# Side-chain variants of a minibinder against a hydrolase

The target was a hydrolase, or possibly one domain of it, with the sequence: MATLRAPRPERATSMPERIYLAGPMSPASFGLSEAPSDWDWNHPAFNRLAAQYRAQGYEVVNPAELDAEAGDVGDLEWHEYLRRDIKVLADCTRIVMLPGWHNSKGARLEHYIASELGFEVDYL

The starting design was a 93-residue minibinder: SKEEDEAKLQAIFDKYAPARKKIDAKYDKKFEPIFKETVKAIKNGKLTEKKLEEFEEKLKVVDHADDKEDNKVMAPQDKETAKEKAKQAKENQ

Structure prediction before any mutation:
Amino acid sequence: MATLRAPRPERATSMPERIYLAGPMSPASFGLSEAPSDWDWNHPAFNRLAAQYRAQGYEVVNPAELDAEAGDVGDLEWHEYLRRDIKVLADCTRIVMLPGWHNSKGARLEHYIASELGFEVDYL
Amino acid sequence: SKEEDEAKLQAIFDKYAPARKKIDAKYDKKFEPIFKETVKAIKNGKLTEKKLEEFEEKLKVVDHADDKEDNKVMAPQDKETAKEKAKQAKENQ
Repeated sequence: MATLRAPRPERATSMPERIYLAGPMSPASFGLSEAPSDWDWNHPAFNRLAAQYRAQGYEVVNPAELDAEAGDVGDLEWHEYLRRDIKVLADCTRIVMLPGWHNSKGARLEHYIASELGFEVDYL
Repeated sequence: SKEEDEAKLQAIFDKYAPARKKIDAKYDKKFEPIFKETVKAIKNGKLTEKKLEEFEEKLKVVDHADDKEDNKVMAPQDKETAKEKAKQAKENQ
């Protein structure tokens, strides 16, 4: 039997894997000193990935969806976003780091917590 | 061209990347003890709303210090970016 190199769902526990998406959202994380008038907080990238992982059978925590549920994006201070995200991150087993995550303070810190908790970490 | 203009702005951003990374590294280290306690609370099943509030208050203090120091580095980057944007706007008239 050939050695499997791709992710193998049978290695998961009997519980569904729950993925947290982490990455840059703010204009500063993209090297912008100011937001364009139509700044989308990188939500399309998060939402596209959430759809892709859900199609593969994963449960996905998507911070872009959490922000949309809370109303206007950018109304909270950074530490308030991080508190919310820590609470939901604690129930995940895998974190996916979107491109540019090193430039996002929140994503770097979520990466740290996930790593310390022994999550599977995927880098895009 | 638009691509050349964007490249010049990217070059300014990249020029200040070492200073930004140094501040990031400094404050990532200051956040770590708080996150170690957060991870401990998660592992012990003790991440209550009260604990989250306690951790958030500590995070807020470190975040405010991080912001203050970050603003000192961003000021010269912002000035240089504004000068380049003004130059580009003049050249494109």

All structures and binding effects described here were predicted by a model, and experiments might show otherwise.

## The helical face around target Tyr112 and Arg83

The first variant combined E32L with E53D and scored above the starting design. On binder helix 1, Leu32 lay against target Tyr112 as Glu32 had, offering the ring a nonpolar neighbor. On helix 2, Glu53 had only grazed target Arg83, whereas the shorter Asp53 formed a salt bridge with it. Binder Thr38 also gained contact with target Ile86, while binder Val39 lost target Leu117. Either edit could have supplied the benefit, and both were carried forward in the reference, the best design at any given stage.

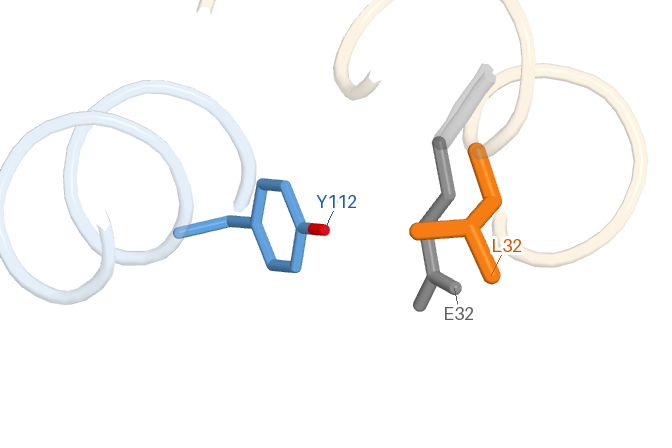
E32L beside target Tyr112, with the old side chain in gray, the new one in orange and the target residue in blue. Dashes in these pictures mark polar contacts in a single prediction; the description keeps to bonds found in a majority of the models.

E56H, on helix 2, was predicted to be neutral. Binder Glu56 had formed a salt bridge with target Arg83, but close to the like charge of target Glu80. Histidine gave up both interactions while still touching Arg83 and hydrogen bonding to target His79. The lost attraction and relieved repulsion may have canceled, although contacts also shifted elsewhere. The reference kept Glu56.

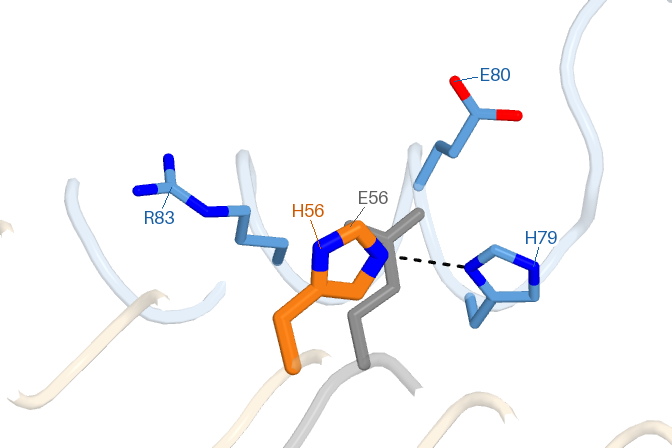
E56H with target His79, Glu80 and Arg83.

F31M, on helix 1, scored about level with the reference and was not retained. Binder Phe31 had rested against target Trp78, Lys105 and Leu109, and methionine still reached Trp78 and Leu109. An aromatic ring therefore seemed unnecessary at this largely nonpolar patch.

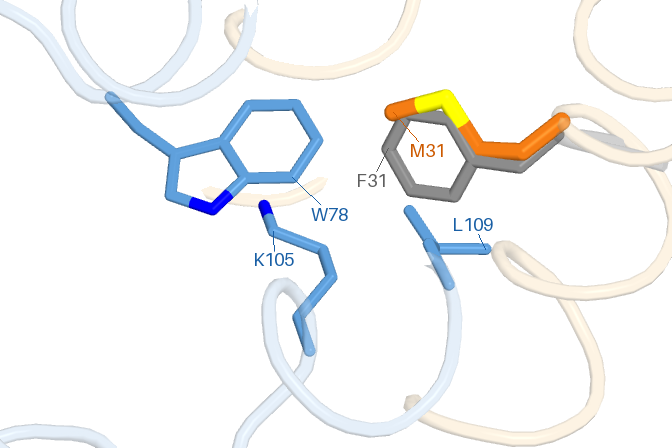
F31M with target Trp78, Lys105 and Leu109.

F35G, a turn further along helix 1, made the design more likely to bind, by the model. In the reference, binder Phe35 had pressed against target Leu109 and Tyr112, whereas glycine only skimmed these residues and Ile113. New contacts appeared around it, joining binder Asp28, Lys36 and Thr38 to target Arg108, Tyr112 and Ile113, respectively. Glycine usually destabilizes a helix, but removing the bulky ring may have let the neighboring side chains settle closer to the target. This variant became the reference.

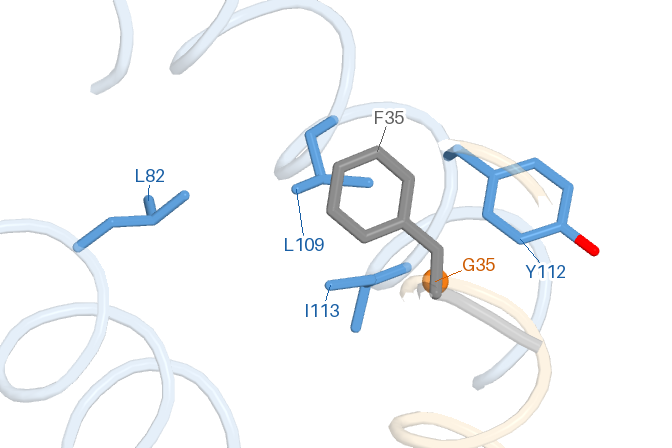
F35G with target Leu82, Leu109, Tyr112 and Ile113.

Together, G35S and K60N were predicted to be neutral. Binder Ser35 touched target Tyr112, and Asn60 on helix 2 added a hydrogen bond to the contact that lysine had made with target His79. Binder Phe31 regained target Leu109, while binder His64 lost a hydrogen bond to target Glu77. Unless the edits offset each other, position 35 appeared to favor small size rather than glycine specifically. Neither edit was kept.

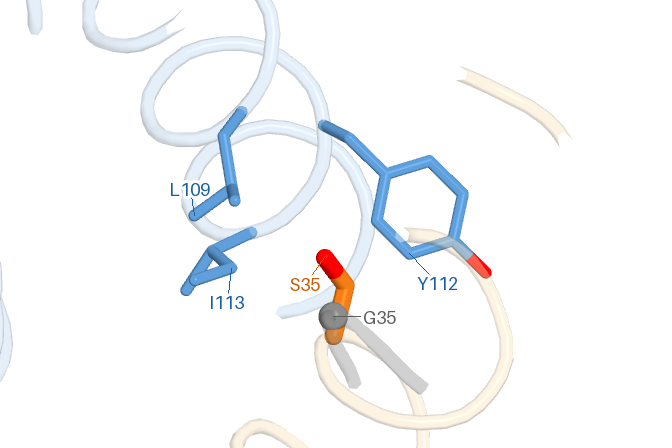
G35S with target Leu109, Tyr112 and Ile113.

## Target Trp78, Lys105 and the polar contacts

With F31S and K43N, both on helix 1, the design was about as likely to bind as the reference, by the model. Ser31 lost the phenylalanine's contacts with target Trp78 and Lys105 and scarcely reached target Leu109. Asn43 lost the lysine's hydrogen bond to the backbone of target Glu116 and only brushed target Leu117. Salt bridges from binder Asp66 and Asp67 to target Lys105 also disappeared. Other contacts may have compensated, since binder Tyr27 now met target Trp78 and Lys105, and binder Phe13 met target Asn103. The reference was unchanged.

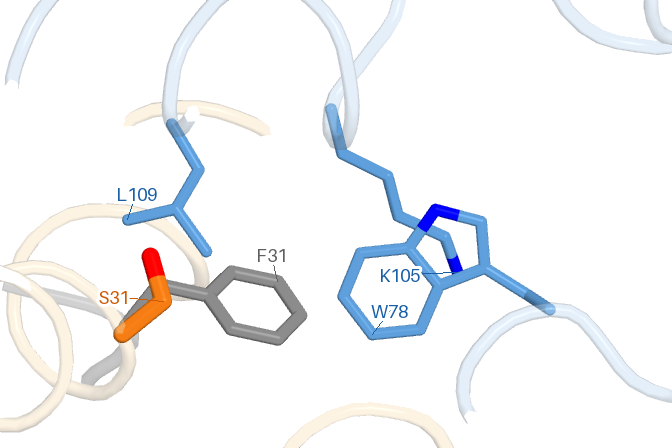
F31S with target Trp78, Lys105 and Leu109.

D63S, on helix 2, scored on a par with the reference and was set aside. Serine stayed against target Trp78 and replaced the aspartate's salt bridge to target Lys105 with a hydrogen bond. A small polar group apparently sufficed, perhaps because binder Asp66 and Asp67 still supplied negative charge nearby.

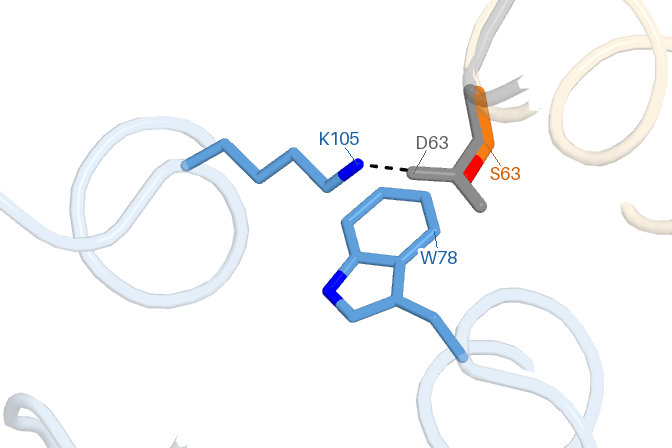
D63S with target Trp78 and Lys105.

The prediction for D53Q was neutral. The salt bridge from binder Asp53 to target Arg83 became a hydrogen bond, and a backbone hydrogen bond between binder Glu49 and that arginine was lost. An uncharged amide can still accept a hydrogen bond from arginine, which may explain the tolerance. Asp53 remained in place.

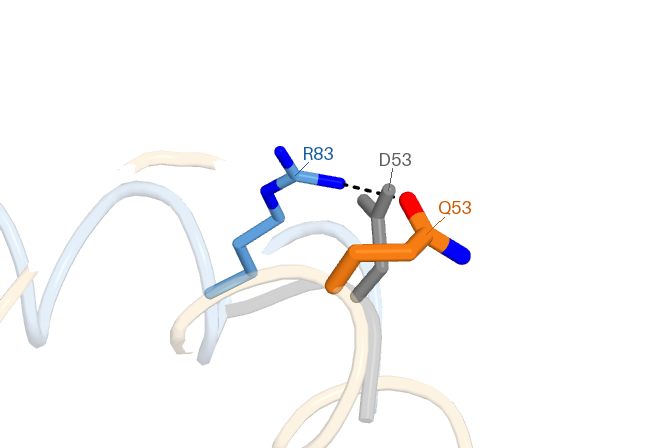
D53Q with target Arg83.

## Target Arg108, Glu116 and the Gly31 to Ser33 loop

A variant carrying D28A and D78A scored about the same as the reference. On helix 1, Ala28 lost the aspartate's salt bridge and close contact with target Arg108, and binder Asp24 no longer rested against that arginine. On helix 2, Ala78 lost the hydrogen bonds that Asp78 had made to the backbone and side chain of target Ser33. The contacts did not explain why these losses were tolerated. Neither edit was carried forward.

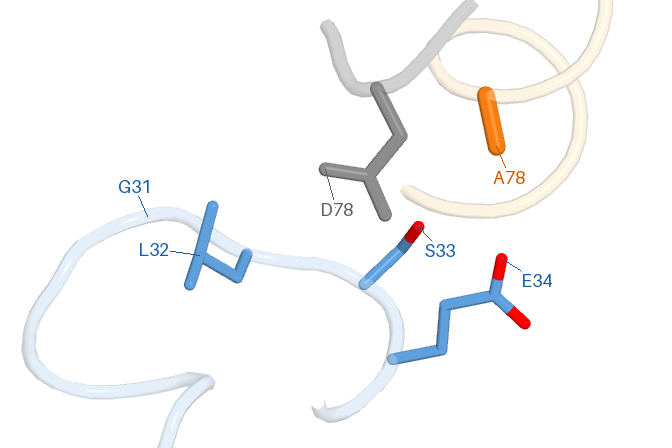
D78A with target Gly31, Leu32, Ser33 and Glu34.

K43R, near the end of helix 1, was predicted to be neutral and was not adopted. Arginine preserved the positive charge and the hydrogen bond to the backbone of target Glu116, but not the lysine's contact with target Leu117. Together with the earlier asparagine variant, this suggested a permissive position.

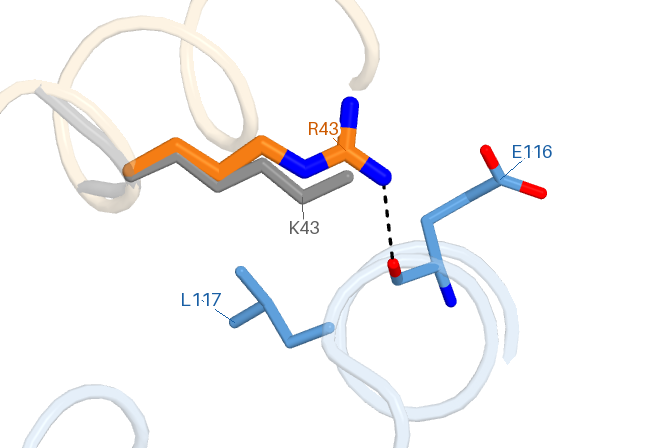
K43R with target Glu116 and Leu117.

D28A alone left the design no more or less likely to bind, by the model. Alanine again made no lasting target contact, and binder Asp24 again ceased to lie against target Arg108. The Asp28 salt bridge thus seemed to contribute little, possibly because pairing charges costs them favorable interactions with water. The reference retained Asp28.

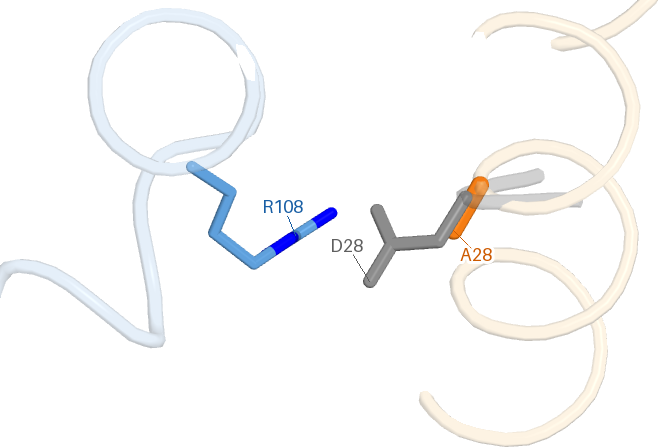
D28A with target Arg108.

F13R, early in helix 1, was predicted to be beneficial. Binder Phe13 had made only glancing contact with target Phe30 and Gly31, whereas arginine lay along Gly31 and Leu32 of the target loop. No salt bridge or hydrogen bond appeared, so the gain may have come from a long, flexible side chain fitting the loop better than a rigid ring. Arg13 was carried into the new reference.

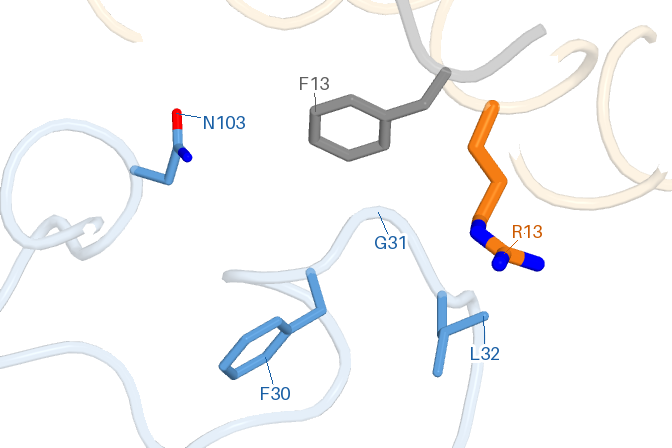
F13R with target Phe30, Gly31, Leu32 and Asn103.

## The basic patch at target Arg83 and Lys87

Combining D53N and D67N on helix 2 gave a variant that scored level with the reference. Both salt bridges became hydrogen bonds, from binder Asn53 to target Arg83 and from binder Asn67 to target Lys105. The backbone hydrogen bond between binder Glu49 and target Arg83 was lost. As with D53Q, amides seemed adequate partners for basic residues, and the edits were not kept.

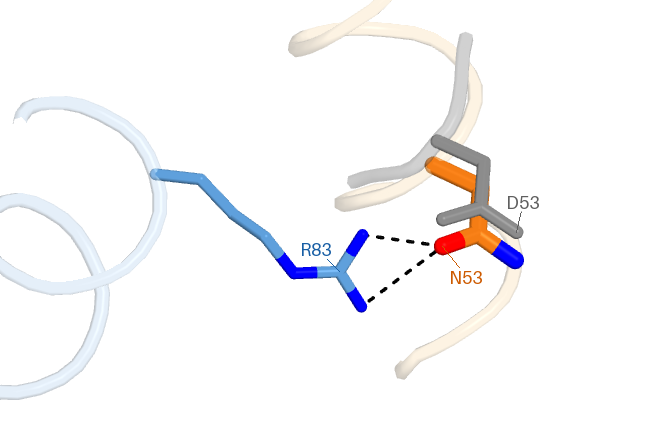
D53N with target Arg83.

E49Q, near the start of helix 2, was neutral in the prediction. Binder Glu49 had formed salt bridges with target Arg83 and Lys87, as well as the backbone hydrogen bond, while glutamine only hydrogen bonded to Arg83. Binder Asp53 and Glu56 still paired with that arginine and may have cushioned the loss. The reference stood.

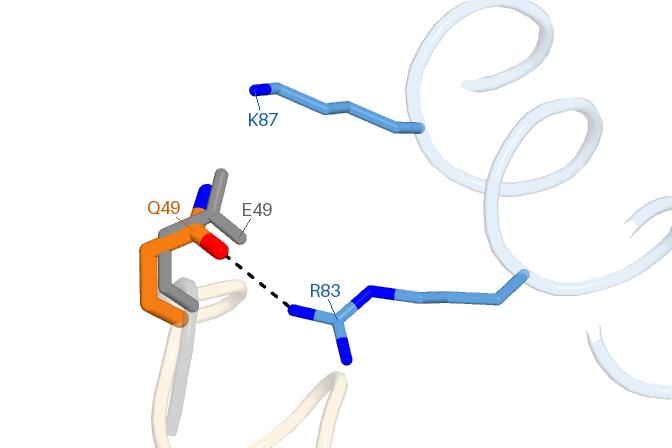
E49Q with target Arg83 and Lys87.

E49Y with H64N left binding about as likely as before, by the model. Binder Tyr49 traded the glutamate's polar interactions for contact with target Lys87, whose aliphatic stem can lie against a ring. Further along helix 2, His64 had been at the fringe of target Glu77 and His79, and asparagine made no persistent contact, so probably little was lost there. Neither edit was retained.

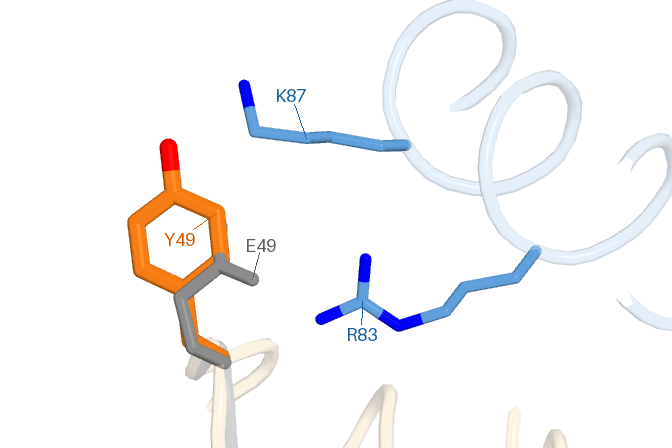
E49Y with target Arg83 and Lys87.

L47M, in the loop between the binder helices, scored about even with the reference and was not kept. Leucine had lightly touched target Ile86, Lys87 and Ala90, and methionine grazed only Ile86. Exchanging similar nonpolar side chains at such a marginal site presumably changed little.

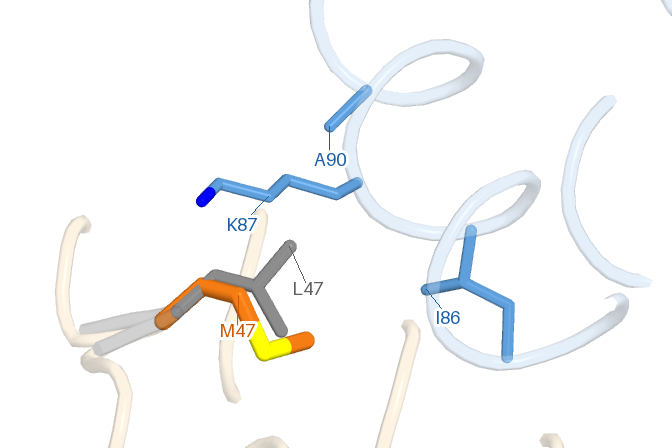
L47M with target Ile86, Lys87 and Ala90.

## The interface as a whole

The best design carried F13R, E32L, F35G and E53D. It scored far above the start, and its interface was predicted with confidence.

Its sequence was: SKEEDEAKLQAIRDKYAPARKKIDAKYDKKFLPIGKETVKAIKNGKLTEKKLDEFEEKLKVVDHADDKEDNKVMAPQDKETAKEKAKQAKENQ

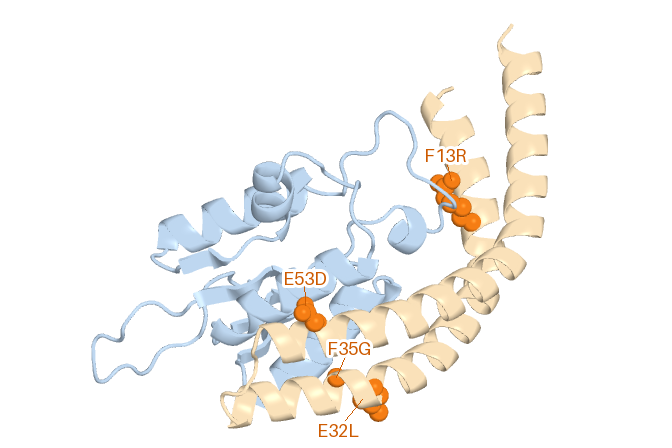
The final complex, with the target in pale blue, the binder in pale orange and the side chains that differ from the start as orange spheres.

The predictions favored a binder that laid nonpolar surface along the target helices. Binder Leu32 and Lys36 met target Tyr112, while binder Thr38, Val39 and Ile42 covered target Ile86, Ala90, Ile113 and Leu117. Binder Leu52 lay against target Arg83 and Lys87, and binder Leu59 against target Trp78 and Leu82. Of these binder positions only 32 was varied, and its apparent benefit could not be separated from that of Asp53.

Around this core, acidic binder side chains faced basic target residues: positions 24 and 28 at Arg108, positions 49, 53 and 56 at the Arg83 patch, and positions 63, 66 and 67 at Lys105. Removing one charge from a cluster was tolerated wherever it was tried, although no whole cluster was removed. Binder positions 31 and 43 were also permissive.

The clearest predicted preferences were for arginine at binder position 13, beside the target loop, and a very small residue at position 35, facing target Leu109 and Tyr112, where glycine and perhaps serine suited. At both positions, the side chain to avoid was phenylalanine.